# A nanobody against a Bdellovibrio DUF3857 protein

The target is a DUF3857 domain-containing protein from an unclassified Bdellovibrio, possibly just one domain of it: MKSLFAALLVSLAFLGSAHASEWTHVLTTTLMTTSPDYKDILIHERGTYSEIRLQVMGHARIDRFDTISHVLWGKQVFGLDGEYQPEDVRTATLDKATKIRWVRIYASSLPEGMPIPVRIWMR

The starting binder is a 126-residue nanobody: QVQLVESGGGLVQAGGSLRLSCAASGRTSSIFAMGWFRQAQGKEREFVATIFWSDGETYYTNSVKGRFTISRDDATNTVYLQMNSLKPEDTAIYYCAAAAGFRRYSREEFNPFAYWGQGTQVTVSS

Backbone model:
Amino acid sequence: MKSLFAALLVSLAFLGSAHASEWTHVLTTTLMTTSPDYKDILIHERGTYSEIRLQVMGHARIDRFDTISHVLWGKQVFGLDGEYQPEDVRTATLDKATKIRWVRIYASSLPEGMPIPVRIWMR
Amino acid sequence: QVQLVESGGGLVQAGGSLRLSCAASGRTSSIFAMGWFRQAQGKEREFVATIFWSDGETYYTNSVKGRFTISRDDATNTVYLQMNSLKPEDTAIYYCAAAAGFRRYSREEFNPFAYWGQGTQVTVSS
Repeated sequence: MKSLFAALLVSLAFLGSAHASEWTHVLTTTLMTTSPDYKDILIHERGTYSEIRLQVMGHARIDRFDTISHVLWGKQVFGLDGEYQPEDVRTATLDKATKIRWVRIYASSLPEGMPIPVRIWMR
Repeated sequence: QVQLVESGGGLVQAGGSLRLSCAASGRTSSIFAMGWFRQAQGKEREFVATIFWSDGETYYTNSVKGRFTISRDDATNTVYLQMNSLKPEDTAIYYCAAAAGFRRYSREEFNPFAYWGQGTQVTVSS
């Protein structure tokens, strides 16, 4: 559990919901020009999440972001797609809290031969 | 392409056991999960169990927990479903399925299992 700014989180901790409000860094990976133009990334953190935060550390277009749940049901996530500049961050809300087993990221407009780091948090 | 072949179905009395097998062939290096679904007459196909290839983690529908065990053999790309303490309610056609990484998705909601076996009948008599 990461330390967060204290004033708001202290009040939530007394209500027993502090873990639901804190971001978990679930993975760091890289995107590269590939065929096919997507990457499957296994999520090893065993939480149930309702929000996803994506940070892209270089120039890229995210064309689609999918979650696949622990019962292997896939859903497209909206709000993370679009053009990213280095270190841009976007956040999306899921319709329901979900135990996510992997994600798929479709990306384009990547620099040739350059891996672009991405970081993903969930809560 | 991935081809799946099930075996091991049959008739068994309540309380008995069966072991289903599913062998995968073709482009098997792209498989990241395999699982079992079942369809009883007059019902929709339902999830039974899955196993993830990278870490061996397993998930079960609630009605089979403690009775069914999914396992795998990495060397042969084969998945097994050990079914113990069988009940008449377990009677169904059992399908093996695989999720592989080379299929693009276009729908907002989707089942990532793109490859299916022909199914094997399991009948549990009282």

The site is mostly strand surface, with hydrophobic Ile68, Leu72 and Trp102, basic Arg46, Arg64 and Arg101, and acidic Asp37 and Asp66. Numbering is sequential along each chain, not by an antibody scheme. Structures and binding outcomes are all computed; nothing is measured.

Each trial mutates the reference, the best binder so far, and is compared with it. Mutations are discarded unless said to be kept.

## CDR3 and binder position 57

Problem: Trial 1 makes p.Phe102Met in CDR3, where the backbone hydrogen-bonds to target Tyr38. Does the ring matter?

Solution: Predicted binding is essentially unchanged. Methionine keeps the bond, which needs no particular side chain.

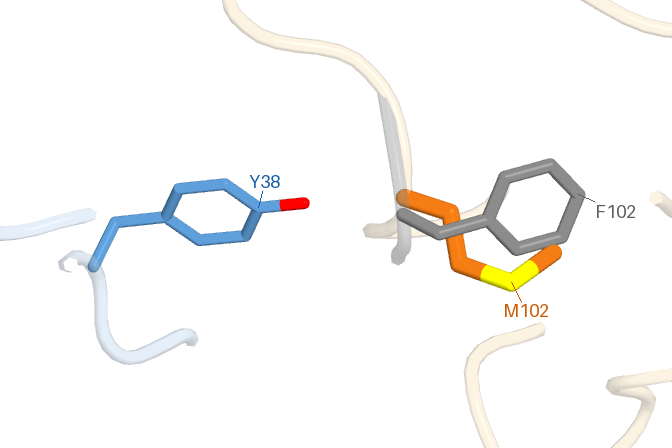
Close-up of p.Phe102Met near target Tyr38, with the old side chain gray, the new one orange and target residues blue. Only one of the repeated predictions is pictured each time, with dashes for its possible hydrogen bonds; some don't hold up in repeat predictions, and the text doesn't count them.

Problem: Trial 2 combines p.Glu57Asp in CDR2 with p.Arg104Lys in CDR3. Glu57 forms salt bridges with target Arg46 and Arg101; binder Arg104 pairs with target Asp37 and lies against Tyr38 and Tyr106. What happens when the charges stay but the shapes change?

Solution: Predicted binding is reduced, and the complex cannot be placed reliably. Shorter reach may matter, but neither mutation can be singled out.

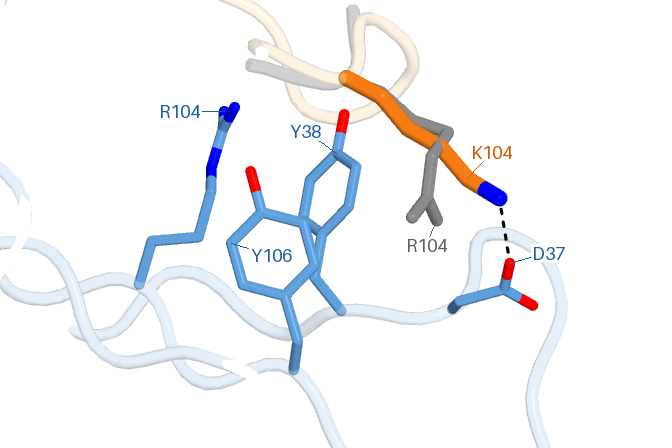
Close-up of p.Arg104Lys with target Asp37, Tyr38 and Tyr106.

Problem: Trial 3 pairs p.Tyr105Asp with p.Phe110Asp. Tyr105 touches target Arg104 and bonds to Tyr106 through its backbone. Phe110 rests on target Asp66, Ile68, Gly74 and Lys75. How do acids fare here?

Solution: The calculation disfavors them and leaves the pose uncertain. Lost aromatic packing or repulsion from target Asp66 could contribute.

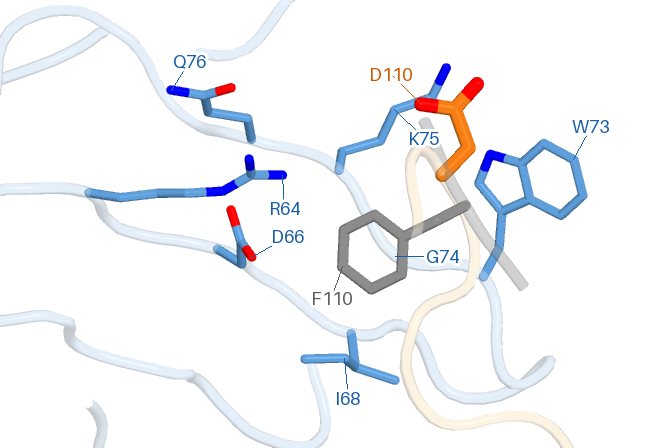
Close-up of p.Phe110Asp with target Asp66, Ile68, Gly74 and Lys75.

Problem: Trial 4 makes p.Phe110Tyr alone, on that same ring beside target Asp66 and Ile68. What does a hydroxyl do?

Solution: It is predicted to impair binding. With no dependable pose, contacts cannot explain why.

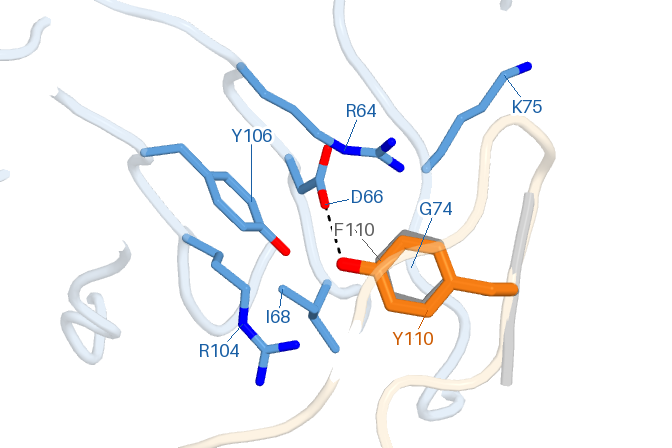
Close-up of p.Phe110Tyr with target Asp66, Ile68 and Gly74.

Problem: Trial 5 combines p.Phe110Tyr with p.Glu57Arg, reversing the charge that pairs with target Arg46 and Arg101. What follows?

Solution: Predicted binding is greatly improved, and both mutations are kept in the new reference. Arg57 lies against target Leu42 and His44 and hydrogen-bonds to the Ile43 backbone. Tyr110 hydrogen-bonds to target Asp66, while binder Asp55 loses its salt bridge to target Arg101. Comparison with trial 4 shows that Arg57 makes the difference when tyrosine is present, perhaps through its reach; it is never tried with Phe110.

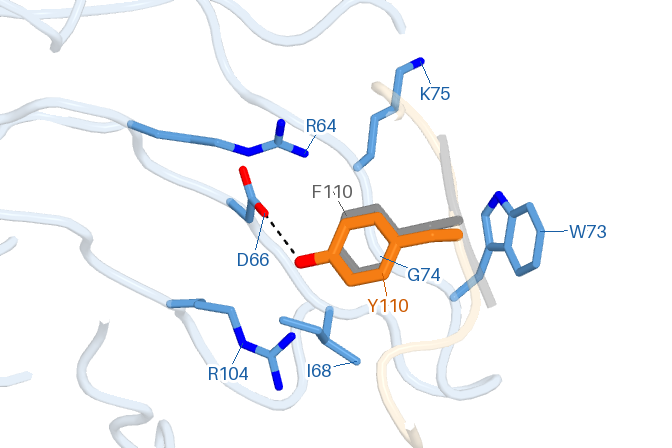
Close-up of p.Phe110Tyr with target Asp66, Gly74 and Lys75.

Problem: Trial 6 makes p.Arg57Gly, removing the side chain that meets target Leu42, Ile43 and His44. Is it needed?

Solution: Predicted binding is sharply reduced. Glycine holds no lasting contact, suggesting that arginine contributes more than the removal of glutamate.

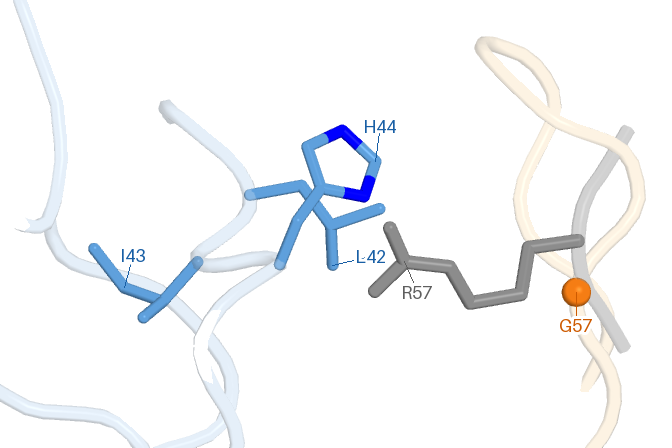
Close-up of p.Arg57Gly with target Leu42, Ile43 and His44.

Problem: Trial 7 makes p.Pro112Leu, where proline sits against target Ile68, Leu72, Trp73 and Trp102. What is the effect?

Solution: The calculation strongly favors leucine, which is kept in the new reference. It packs against target Ile68 and Leu72 and adds a backbone-to-backbone hydrogen bond with Leu72, probably using the amide hydrogen that proline lacks. Binder Phe47 and Thr50 also gain contacts with target His70.

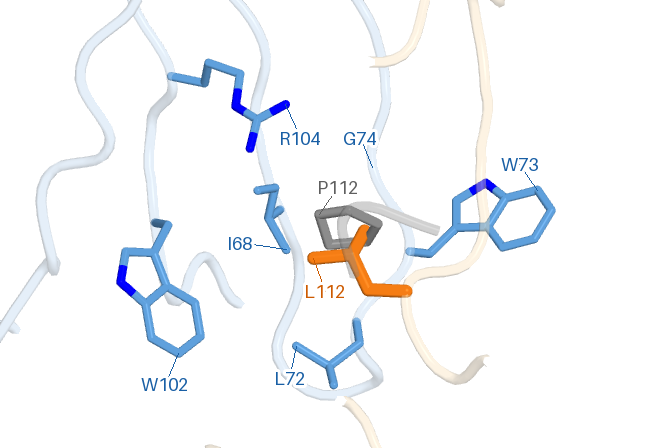
Close-up of p.Pro112Leu with target Ile68, Leu72, Trp73 and Trp102.

## CDR2 and the edge of CDR3

Problem: Trial 8 pairs p.Arg57Lys with p.Glu108Pro. Arg57 now bonds to the backbone of target His44 and packs against His44, Arg46 and Arg101, despite those arginines' like charge. Glu108 shares a backbone bond with target Gln76 and touches Phe78. How does the pair fare?

Solution: Predicted binding is reduced. Lysine loses the bond and packing yet stays near target Arg46; proline keeps the Gln76 bond but leaves Phe78. Positive charge alone may not suffice at 57, though either mutation could be responsible.

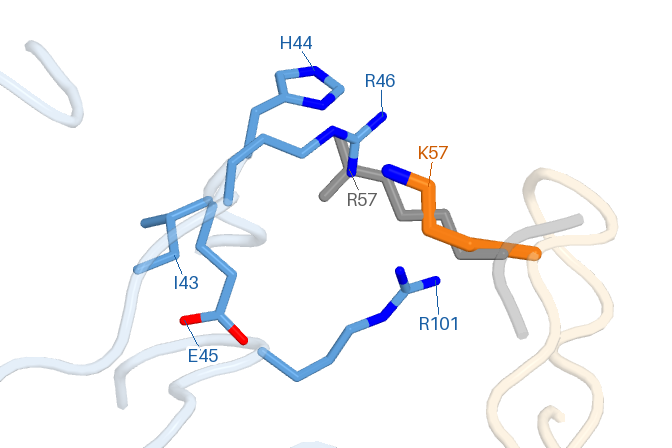
Close-up of p.Arg57Lys with target His44, Arg46 and Arg101.

Problem: Trial 9 makes p.Asp55Ile. In this reference, Asp55 again forms a salt bridge with target Arg101. What does a hydrophobic residue do here?

Solution: It is predicted to impair binding severely. Isoleucine only grazes target Leu42 and Arg101, and binder Thr50 and Phe52 lose contact with target His70. The acid probably steadies CDR2 on this basic patch.

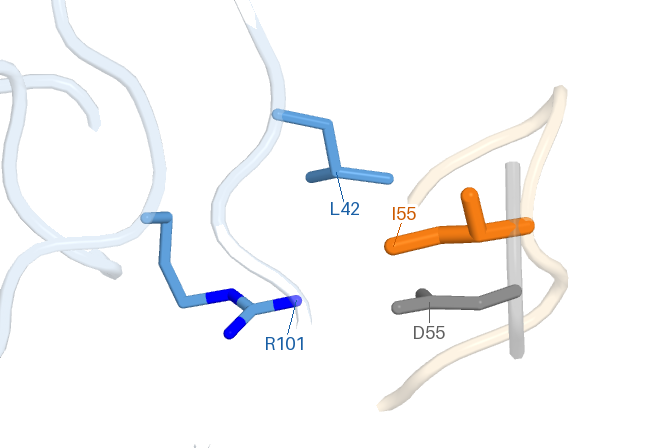
Close-up of p.Asp55Ile with target Leu42 and Arg101.

Problem: Trial 10 makes p.Glu108Lys beside target Gln76 and Phe78. Does charge matter here?

Solution: Predicted binding is about the same. Lysine retains both the backbone bond and the packing, neither of which needs an acid.

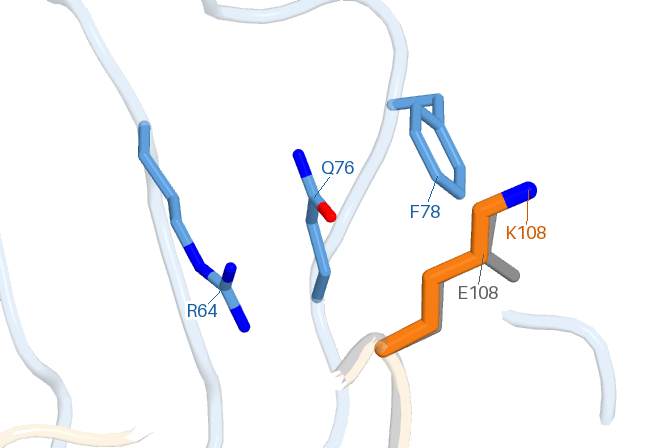
Close-up of p.Glu108Lys with target Gln76 and Phe78.

Problem: Trial 11 makes p.Ser106Asn, where the backbone bonds to target Arg64. What does a larger polar residue change?

Solution: The calculation shows no clear preference. Asparagine merely brushes Arg64, so that bond seems to contribute little.

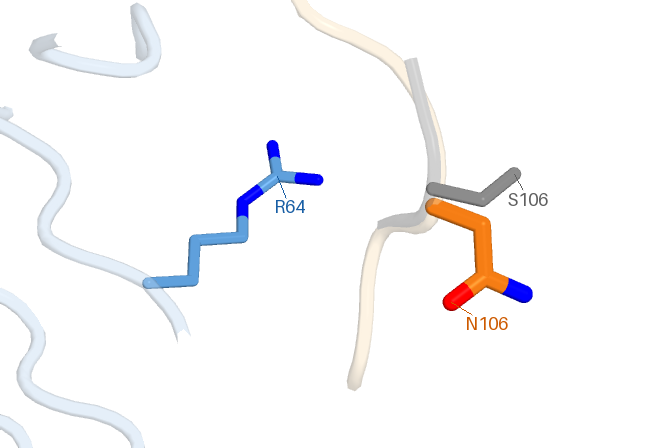
Close-up of p.Ser106Asn with target Arg64.

## Across the three binding loops

Problem: Trial 12 combines p.Phe32Leu in CDR1 with p.Arg57Glu. Phe32 touches target Leu72 and Trp102; Arg57 lies along target His44, Arg46 and Arg101. What results?

Solution: Predicted binding is greatly reduced. Of these partners, leucine keeps only Trp102 and glutamate only Arg46, now through a salt bridge. Binder Phe47 and Thr50 let go of target His70. Lost packing may outweigh the charge pair, but the mutations' shares are unknown.

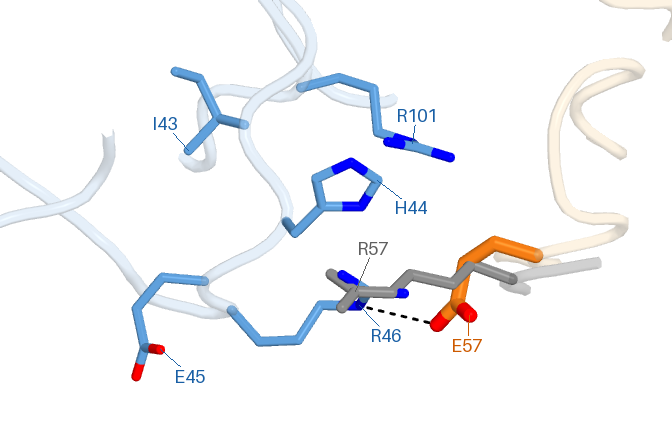
Close-up of p.Arg57Glu with target His44, Arg46 and Arg101.

Problem: Trial 13 pairs p.Arg104Val with p.Asn111Ser. Binder Arg104 meets target Asp37, Tyr38 and Tyr106, and Asn111 touches target Trp73. How do smaller residues fare?

Solution: They are disfavored by the calculation. Serine still touches Trp73, while valine retains only Tyr38. The missing Asp37 salt bridge is a plausible cause, though it is not isolated.

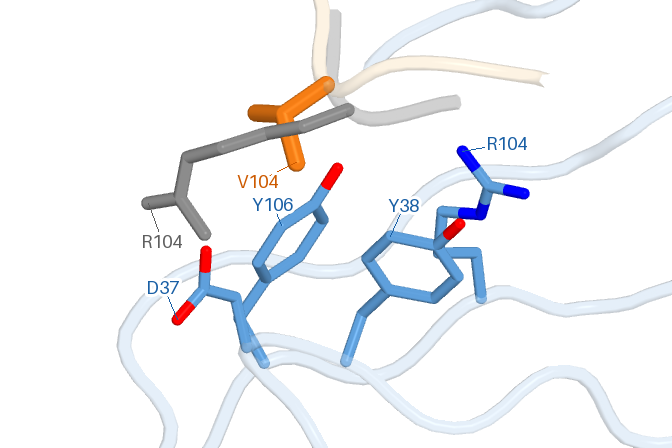
Close-up of p.Arg104Val with target Asp37, Tyr38 and Tyr106.

Problem: Trial 14 makes p.Tyr105Leu. Tyr105 now has only slight contact with target Arg64, Arg104 and Tyr106. Does the swap matter?

Solution: Predicted binding is much reduced. Leucine skims the same residues, so the contacts do not explain it. Tyrosine might support the shape of CDR3.

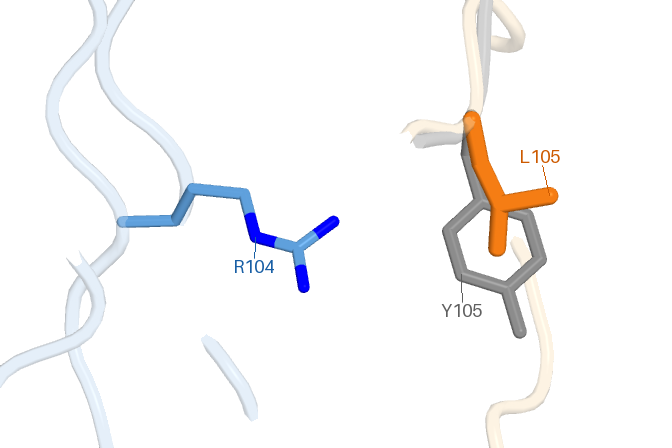
Close-up of p.Tyr105Leu with target Arg104.

Problem: Trial 15 makes p.Glu108Asn, again beside target Gln76 and Phe78. What does a shorter, neutral residue do?

Solution: Predicted binding is effectively unchanged. The Gln76 backbone bond survives, and the lost Phe78 packing appears dispensable.

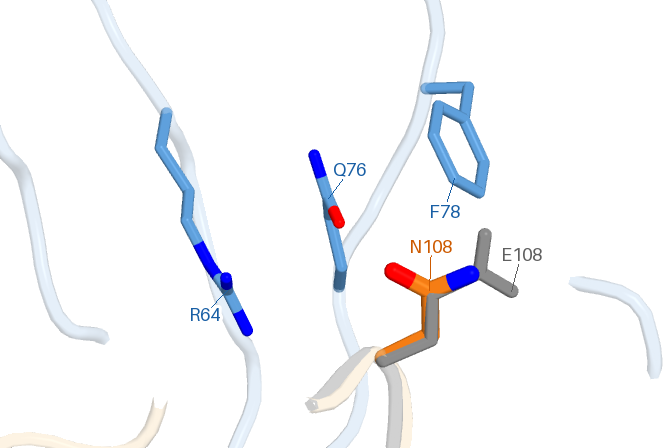
Close-up of p.Glu108Asn with target Gln76 and Phe78.

Problem: Trial 16 makes p.Arg57Glu and p.Tyr110Phe, replacing residues that hydrogen-bond to target His44 and Asp66, respectively. How do the starting residues fare alongside Leu112?

Solution: The calculation strongly disfavors them. Glutamate forms salt bridges with target Arg46 and Arg101, but both hydrogen bonds vanish, as do the His70 contacts of binder Phe47 and Thr50. Leu112 apparently cannot compensate for the double reversion.

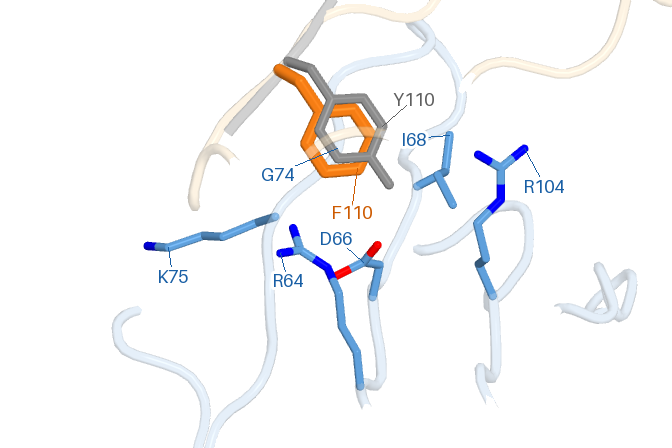
Close-up of p.Tyr110Phe with target Asp66 and Gly74.

## The whole interface

The best design comes from trial 7 and carries p.Glu57Arg, p.Phe110Tyr and p.Pro112Leu. Its interface is confidently modelled, and predicted binding is greatly improved over the start: QVQLVESGGGLVQAGGSLRLSCAASGRTSSIFAMGWFRQAQGKEREFVATIFWSDGRTYYTNSVKGRFTISRDDATNTVYLQMNSLKPEDTAIYYCAAAAGFRRYSREEYNLFAYWGQGTQVTVSS

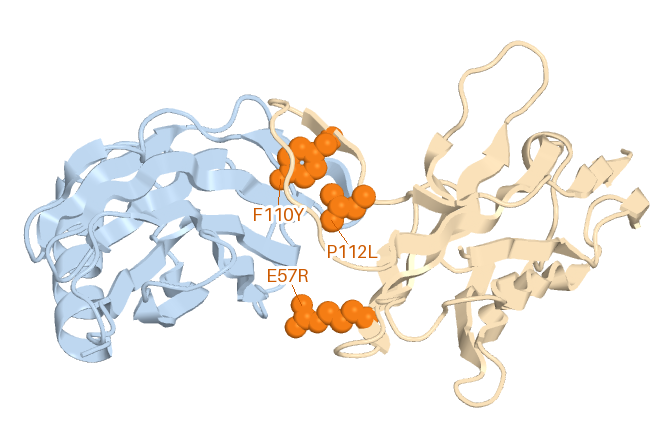
The final complex, with the target pale blue, the binder pale orange and side chains that differ from the start as orange spheres.

The predictions favor leucine at binder position 112, where it covers target Ile68 and Leu72 and offers a backbone hydrogen bond. In CDR2 they favor an acid at 55 for target Arg101 and arginine at 57 reaching target His44, despite the nearby positive charges. Tyr110, bonded to target Asp66, is favored together with Arg57 but not alone.

They also favor retaining Tyr105 and, on evidence from paired mutations only, binder Arg104 and Phe32. Position 108 accepts lysine or asparagine, 106 accepts asparagine, and 102 accepts methionine in the starting design. The single changes to avoid are glycine at 57, isoleucine at 55, leucine at 105 and a return to proline at 112.